A nanobody against a MarR family protein

The target was a MarR family protein from Hyphomicrobiales: MRLLHFMLKTDAWRDLSANARAGYIEIASRYSGRNNGSISYSVREMAEALHVSKQTAMRLLAELQEHGFIVQTKKGAFSVKTERHASEWRLTEYPCDKTGALASKDFTRW

The starting nanobody, numbered sequentially along its chain, was: QVQLVESGGGLVQTGGSLRLSCAASGRTYLILNIGWFRQAPGKEREFVSSIQRYLGNTFYANSVKGRFTISRDNAKNTVYLQMNSLKAEDTAVYYCAADVNSEELTDKPERYNYWGQGTQVTVSS

Structure prediction before any mutation:
Amino acid sequence: MRLLHFMLKTDAWRDLSANARAGYIEIASRYSGRNNGSISYSVREMAEALHVSKQTAMRLLAELQEHGFIVQTKKGAFSVKTERHASEWRLTEYPCDKTGALASKDFTRW
Amino acid sequence: QVQLVESGGGLVQTGGSLRLSCAASGRTYLILNIGWFRQAPGKEREFVSSIQRYLGNTFYANSVKGRFTISRDNAKNTVYLQMNSLKAEDTAVYYCAADVNSEELTDKPERYNYWGQGTQVTVSS
Repeated sequence: MRLLHFMLKTDAWRDLSANARAGYIEIASRYSGRNNGSISYSVREMAEALHVSKQTAMRLLAELQEHGFIVQTKKGAFSVKTERHASEWRLTEYPCDKTGALASKDFTRW
Repeated sequence: QVQLVESGGGLVQTGGSLRLSCAASGRTYLILNIGWFRQAPGKEREFVSSIQRYLGNTFYANSVKGRFTISRDNAKNTVYLQMNSLKAEDTAVYYCAADVNSEELTDKPERYNYWGQGTQVTVSS
């Protein structure tokens, strides 16, 4: 996994809570170089990885979105057959592999 | 970091209905719970209802259960209190409040970090 030095020096990154920074690292660790825009990470996985409640995990995902680091590309859901689908994410620091769009880097305009 | 503004209060007859709104602005992602409280003249502030911002669970004071419904629209950063079958004893200033620390819903006003300025509800016979 690679974290851009430029990103770490932004006001947006420096305003993140410690747990939100850890949450970004959890999601970014699943970036393969080919899956941006379809990175799967659930609220449950975040809560377990960071040892926080489900409500706190949802707040951390909201914080990361508000600061411009991630965008939800697919909302997690139950199916009528009791299947669960994790939310999917795009990291704004990289181009989107799903759509071909350039890196939006929304955190630079926070 | 969070501002709250109530609206929707007014004068209504016994048995009537009102819907209050609590609009949040600022760093709204911080909010874990929104609560409604009320204060009648000469009385202490009392808990009415609360809702979790993210999980959506609700809690009601016994005096309003079955008559009041709390709901949220997170896209609009707004929480609503639908008040039906209003009684004279519901007359009060209604406040919304935001809790940014508690994992659980709470009826304790000291746990709430941010408060609106209130909206008057008057129920006449």

All structures were predicted, and every verdict on binding was computed from them, not measured.

1. The first step changed the binder's leucine 32 to phenylalanine, glutamine 52 to asparagine, glutamate 104 to lysine and arginine 111 to lysine. Leu32 (CDR1) lay against the target's Gln55 and Arg59, Gln52 (CDR2) met Gln55, and the other two had no lasting contact. The changes left a stronger predicted binder and were kept. Phe32 retained leucine's partners and Asn52 hydrogen-bonded to Gln55, which gained a contact with the binder's Glu103 and lost one with its Tyr54. The broader ring and shorter amide may both have helped.

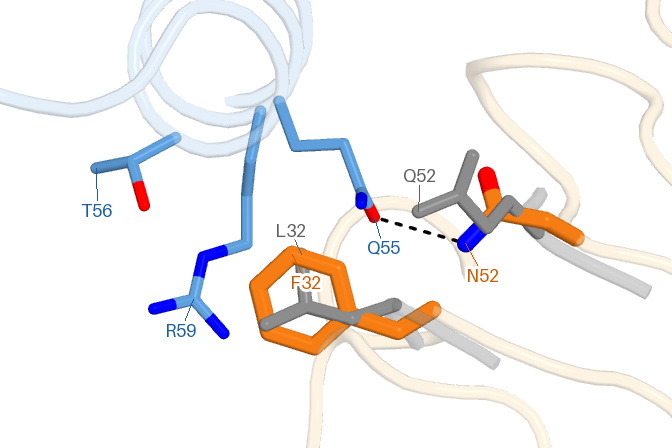
Leucine 32 to phenylalanine and glutamine 52 to asparagine, old side chains gray and new ones orange, with target Gln55, Thr56 and Arg59 in blue. Throughout, dashed lines are the polar contacts of just the one model drawn; only those that persist from model to model count as bonds in the text.

2. Next came tyrosine 29 to serine, leucine 55 to phenylalanine, valine 100 to leucine and glutamate 103 to aspartate. Tyr29 (CDR1) covered the target's helical Ala62, Glu63, Glu66 and His67, Leu55 met Gln55, and Val100 grazed Arg59. Glu103 (CDR3) hydrogen-bonded to target Ser53 and Thr56. The variant was predicted to bind far worse than the best design so far. It could not be placed reliably, perhaps because serine cannot span tyrosine's patch.

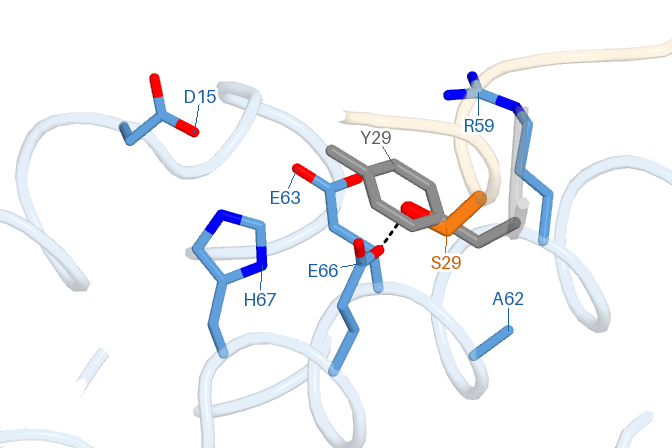
Tyrosine 29 to serine, with target Ala62, Glu63, Glu66 and His67.

3. This step changed tyrosine 29 to tryptophan, phenylalanine 32 to histidine, valine 100 to threonine and glutamate 103 to phenylalanine, at positions touching the target from Ser53 to His67. The complex was predicted to form far less readily. Its geometry was uncertain, but phenylalanine could not have accepted Glu103's hydrogen bonds.

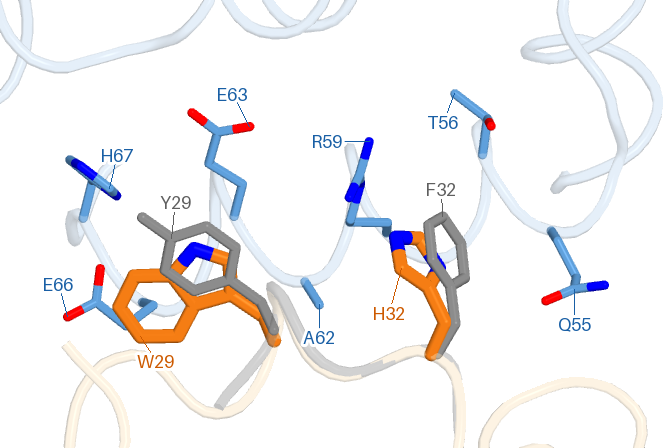
Tyrosine 29 to tryptophan and phenylalanine 32 to histidine, overlaid on the earlier pose near target Gln55, Arg59 and Glu63.

4. Tyrosine 29 went to isoleucine, leucine 30 to methionine, asparagine 52 to isoleucine and tyrosine 54 to valine. Besides Tyr29's helix contacts and Asn52's bond, this involved Leu30, which brushed target Arg59, and Tyr54, which rested on Met58 and Arg59. The predicted interaction became far weaker. No dependable pose emerged, plausibly because two rings and a hydrogen-bonding amide went together.

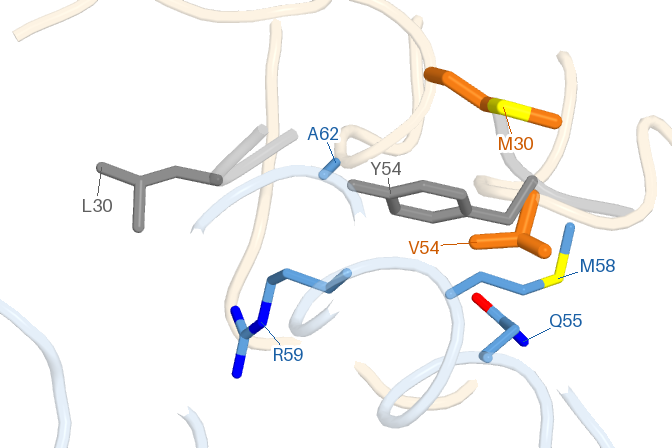
Tyrosine 54 to valine and leucine 30 to methionine, overlaid on the earlier pose near target Met58 and Arg59.

5. The binder's arginine 53 went to tryptophan (CDR2) and asparagine 101 to aspartate (CDR3). Neither had touched the target consistently. The changes left a stronger predicted binder, which became the best design so far. The new residues made no lasting contact either, so the contacts did not explain the gain.

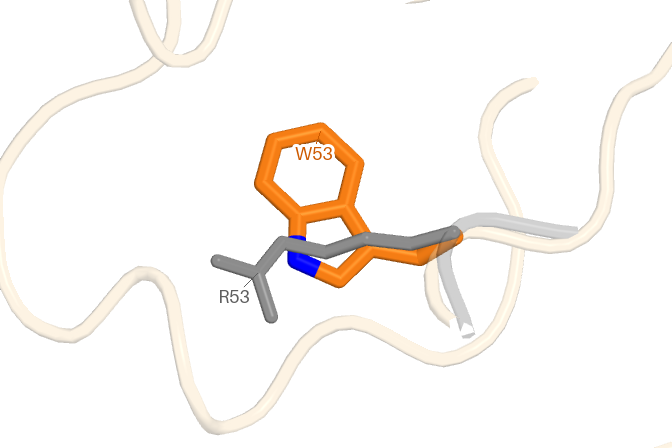
Arginine 53 to tryptophan, with no target residue close enough to draw.

6. Leucine 30 went to glycine, phenylalanine 32 to leucine, leucine 55 to serine and glutamate 103 to alanine. All four had lain around the target's Gln55 or Arg59. The variant looked like a far worse binder in the prediction. It found no convincing placement; every side chain had shrunk, probably giving up both packing and hydrogen bonds.

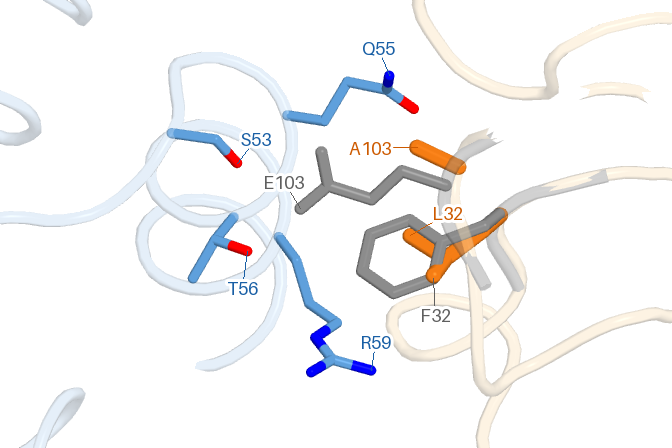
Glutamate 103 to alanine and phenylalanine 32 to leucine, overlaid on the earlier pose near target Ser53, Gln55, Thr56 and Arg59.

7. This step changed leucine 30 to tyrosine and phenylalanine 32 to leucine, both in contact with target Arg59. The complex was expected to form less readily. Tyr30 made a backbone hydrogen bond to Arg59 and Leu32 kept phenylalanine's partners, while target Gln55 traded Glu103 back for Tyr54. That reversed the exchange in step 1, suggesting that the ring at 32 influenced how its neighbors sat.

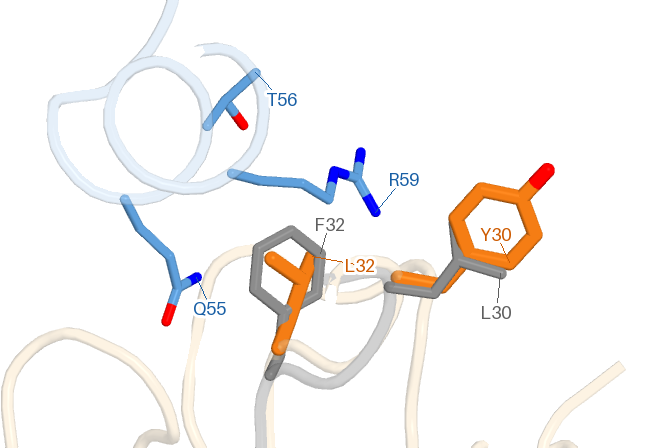
Phenylalanine 32 to leucine and leucine 30 to tyrosine, with target Gln55, Thr56 and Arg59.

8. Threonine 28 went to lysine, tyrosine 29 to histidine, tyrosine 54 to tryptophan and glutamate 103 to leucine. Thr28 had no stable partner, both tyrosines met target Ala62, and Glu103 held Ser53 and Thr56. The computed interaction was far weaker, with no trustworthy pose. Either the replacement rings fitted poorly or the carboxylate was missed, or perhaps both.

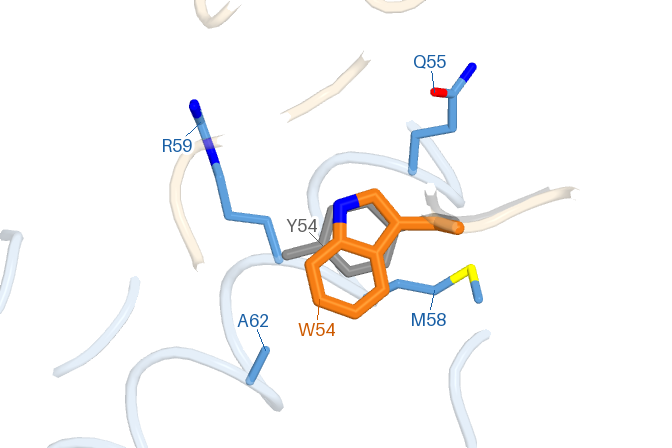
Tyrosine 54 to tryptophan, overlaid on the earlier pose near target Met58, Arg59 and Ala62.

9. Next were glycine 26 to alanine, leucine 30 to glutamate, phenylalanine 32 to leucine and glutamate 103 to arginine. Gly26 made no regular contact; the others lay by target Gln55 or Arg59. These changes left a far weaker predicted binder, with its position unresolved. Arginine's bulky hydrogen-bond donor was probably a poor substitute for glutamate's acceptor.

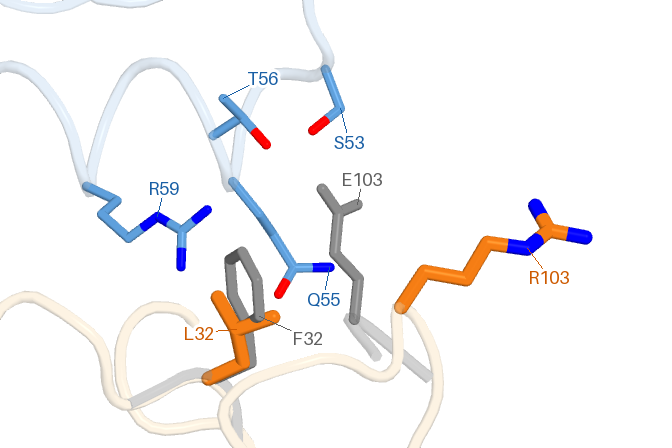
Glutamate 103 to arginine and phenylalanine 32 to leucine, overlaid on the earlier pose near target Ser53, Thr56 and Arg59.

10. Asparagine 33 went to aspartate, aspartate 99 to asparagine, glutamate 103 to aspartate and threonine 106 to proline. Only Glu103 had engaged the target steadily, at Ser53, Gln55 and Thr56. The modelled variant looked like a far worse binder. Yet Asp103 kept the hydrogen bonds and added a backbone bond to Gln55, which Asp33 and Tyr54 also touched. The contacts did not account for the loss; the loops' own shapes may have suffered.

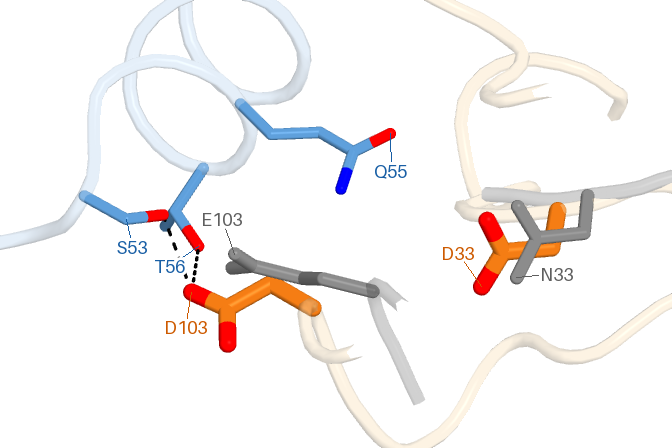
Glutamate 103 to aspartate and asparagine 33 to aspartate, with target Ser53, Gln55 and Thr56.

11. This step changed arginine 27 to glutamate, tyrosine 29 to phenylalanine, tyrosine 54 to valine and glutamate 103 to alanine. Arg27 (CDR1) formed a salt bridge with target Asp15, and the others covered the helix and neighboring Ser53. The complex was predicted to form far less readily, in no clear orientation. Among several likely costs, Glu27 would have faced Asp15 with a like charge.

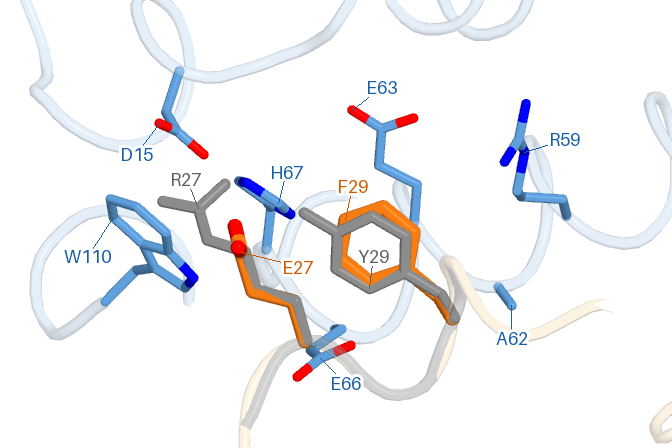
Tyrosine 29 to phenylalanine and arginine 27 to glutamate, overlaid on the earlier pose near target Asp15, Glu66 and His67.

12. Arginine 27 went to asparagine, threonine 28 to arginine, phenylalanine 32 to glutamine and glutamate 103 to histidine. Apart from Thr28, these had held target Asp15, Arg59 and Ser53, respectively, among other partners. The predicted interaction became far weaker and the placement unreliable. An arginine one position along apparently could not offset the combined losses.

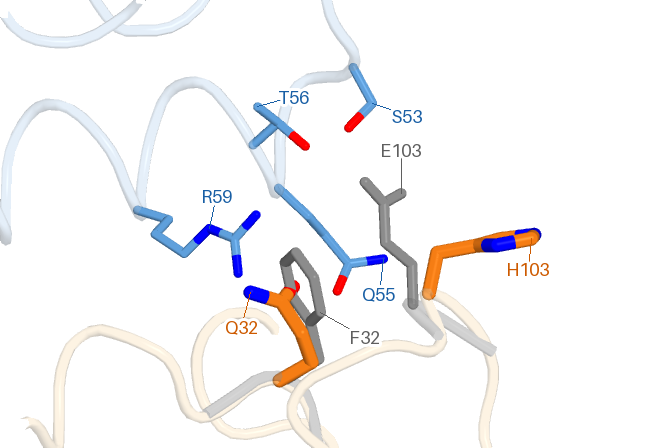
Glutamate 103 to histidine and phenylalanine 32 to glutamine, overlaid on the earlier pose near target Ser53, Gln55, Thr56 and Arg59.

13. Within CDR1, glycine 26 went to leucine, threonine 28 to serine, tyrosine 29 to phenylalanine and leucine 30 to tryptophan. Only the last two had met the target, along the helix from Arg59 to His67. The result was a far weaker predicted binder. Phe29 kept tyrosine's partners, and Trp30 leaned on Arg59 and made a backbone bond to it, but the pose shifted. Added bulk may have reshaped the loop.

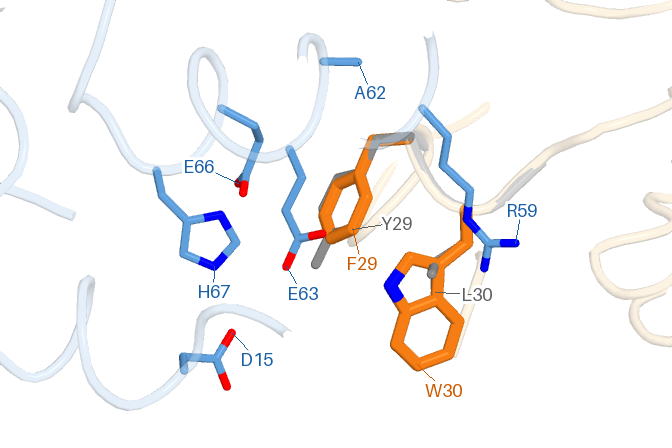
Tyrosine 29 to phenylalanine and leucine 30 to tryptophan, with target Arg59, Glu63 and His67.

14. Tyrosine 29 went to asparagine and leucine 55 to threonine, at the contacts with the target's Ala62 patch and Gln55, respectively. The variant was predicted to be a far worse binder, and no pose was credible. Smaller polar side chains probably could not supply the same packing.

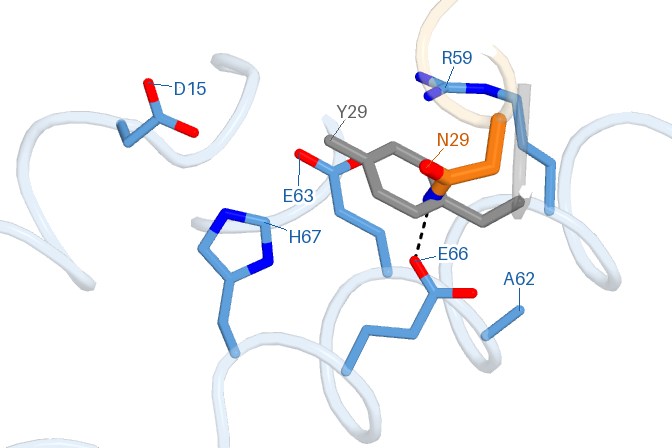
Tyrosine 29 to asparagine, with target Ala62, Glu63, Glu66 and His67.

15. Arginine 27 went to threonine and asparagine 52 to glutamate, altering the partners of target Asp15 and Gln55. The complex was expected to form far less readily. Thr27 lost steady contact, Glu52 touched Gln55 without the hydrogen bond, and Glu103 slipped off Gln55. Losing both the salt bridge and that bond was the likely cause.

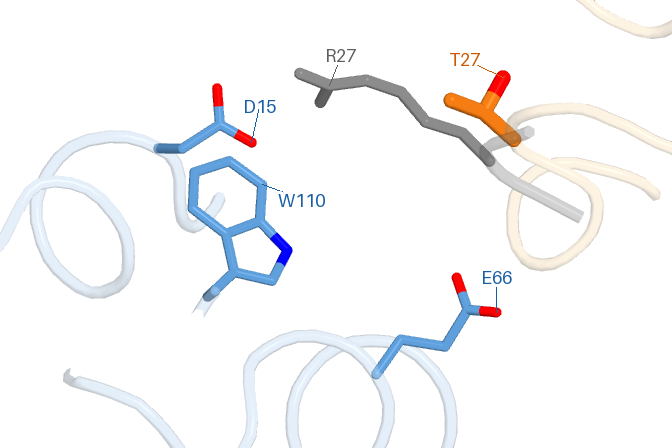
Arginine 27 to threonine, with target Asp15, Glu66 and Trp110.

16. Arginine 27, paired with target Asp15, went to tyrosine, and phenylalanine 32, against Gln55 and Arg59, went to tryptophan. The computed interaction became far weaker. Tyr27 lay against target Glu66 instead, and although Trp32 kept phenylalanine's partners, the binder's Val100 lost a backbone hydrogen bond to Arg59. The new packing seemed poor compensation for the salt bridge.

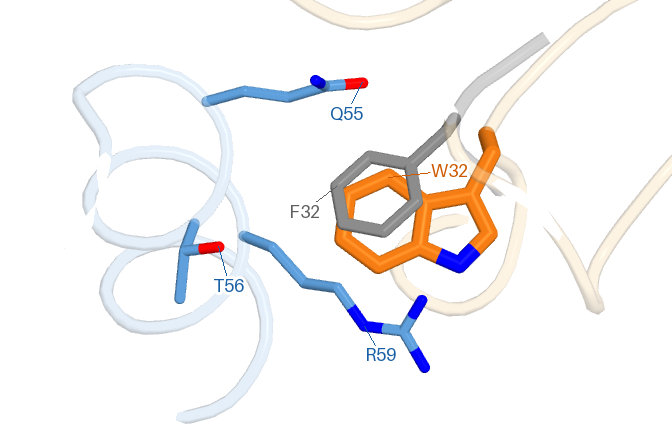
Phenylalanine 32 to tryptophan, with target Gln55, Thr56 and Arg59.

17. Tyrosine 29 went to leucine, leucine 30 to phenylalanine, phenylalanine 32 to leucine and leucine 55 to threonine. All had touched the target helix between Gln55 and His67. This left a far weaker predicted binder with no settled pose. A ring at 30 apparently could not replace those removed at 29 and 32.

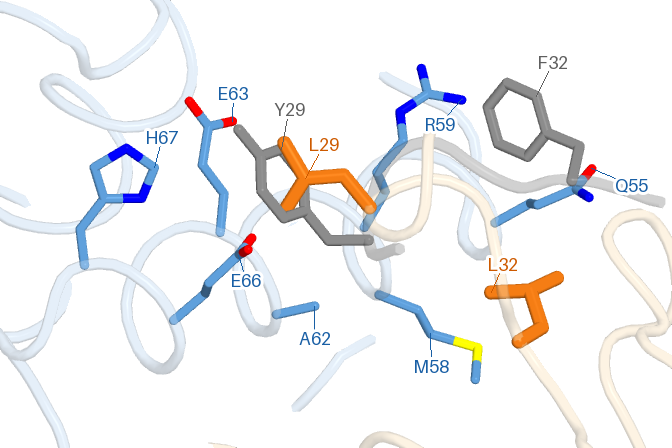
Tyrosine 29 to leucine and phenylalanine 32 to leucine, with target Gln55, Arg59, Ala62 and His67.

18. The same helix-facing positions changed again: tyrosine 29 to phenylalanine, leucine 30 to glutamate, phenylalanine 32 to tryptophan and leucine 55 to isoleucine. The modelled variant looked like a worse binder than the best design so far. Phe29 and Ile55 kept their contacts, Glu30 met target Arg59 with packing and a backbone bond, and Trp32 also reached Thr56. Val100's bond to Arg59 vanished, as in step 16, hinting that tryptophan crowded this spot.

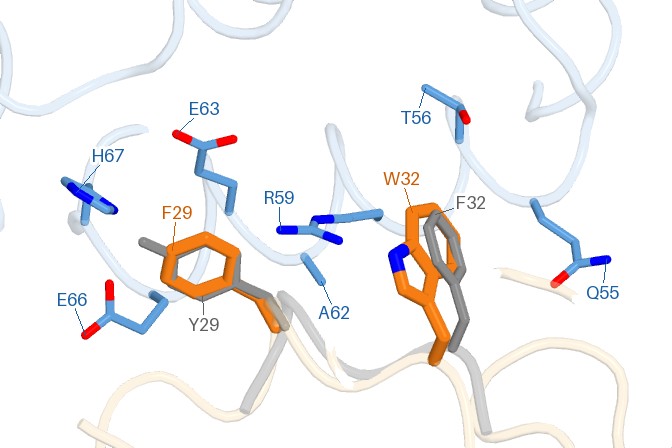
Tyrosine 29 to phenylalanine and phenylalanine 32 to tryptophan, with target Thr56, Arg59, Ala62 and His67.

The best design overall came from step 5 and carried Phe32, Asn52, Trp53, Asp101, Lys104 and Lys111. Its interface was confidently modelled, and it was predicted to bind far better than the starting nanobody: QVQLVESGGGLVQTGGSLRLSCAASGRTYLIFNIGWFRQAPGKEREFVSSINWYLGNTFYANSVKGRFTISRDNAKNTVYLQMNSLKAEDTAVYYCAADVDSEKLTDKPEKYNYWGQGTQVTVSS

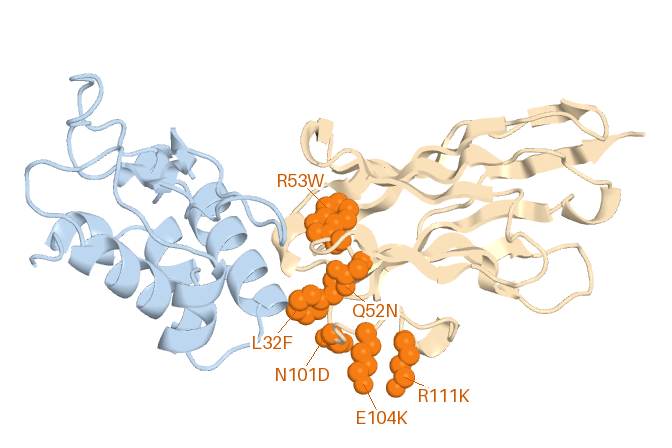
The final complex, with the target pale blue, the binder pale orange and side chains that differ from the start as orange spheres.

For this target, the predictions favored a binder that laid aromatic rings along the helix: Tyr29 over the target's Ala62, Glu63, Glu66 and His67, Phe32 against Gln55 and Arg59, and Tyr54 on Met58, Arg59 and Ala62. Around these they favored specific polar partners, namely a positive Arg27 for target Asp15, the short amide of Asn52 for Gln55, and the carboxylate of Glu103 for Ser53 and Thr56. The binder's Leu55 added packing at Gln55, and Val100 a backbone bond to Arg59.

The predictions disfavored designs that shrank those rings, enlarged position 32 to tryptophan, or replaced Arg27 or Glu103, and extra contacts at position 30 never came with a gain. Because every step combined changes, these preferences remained inferences, with no single residue's contribution isolated.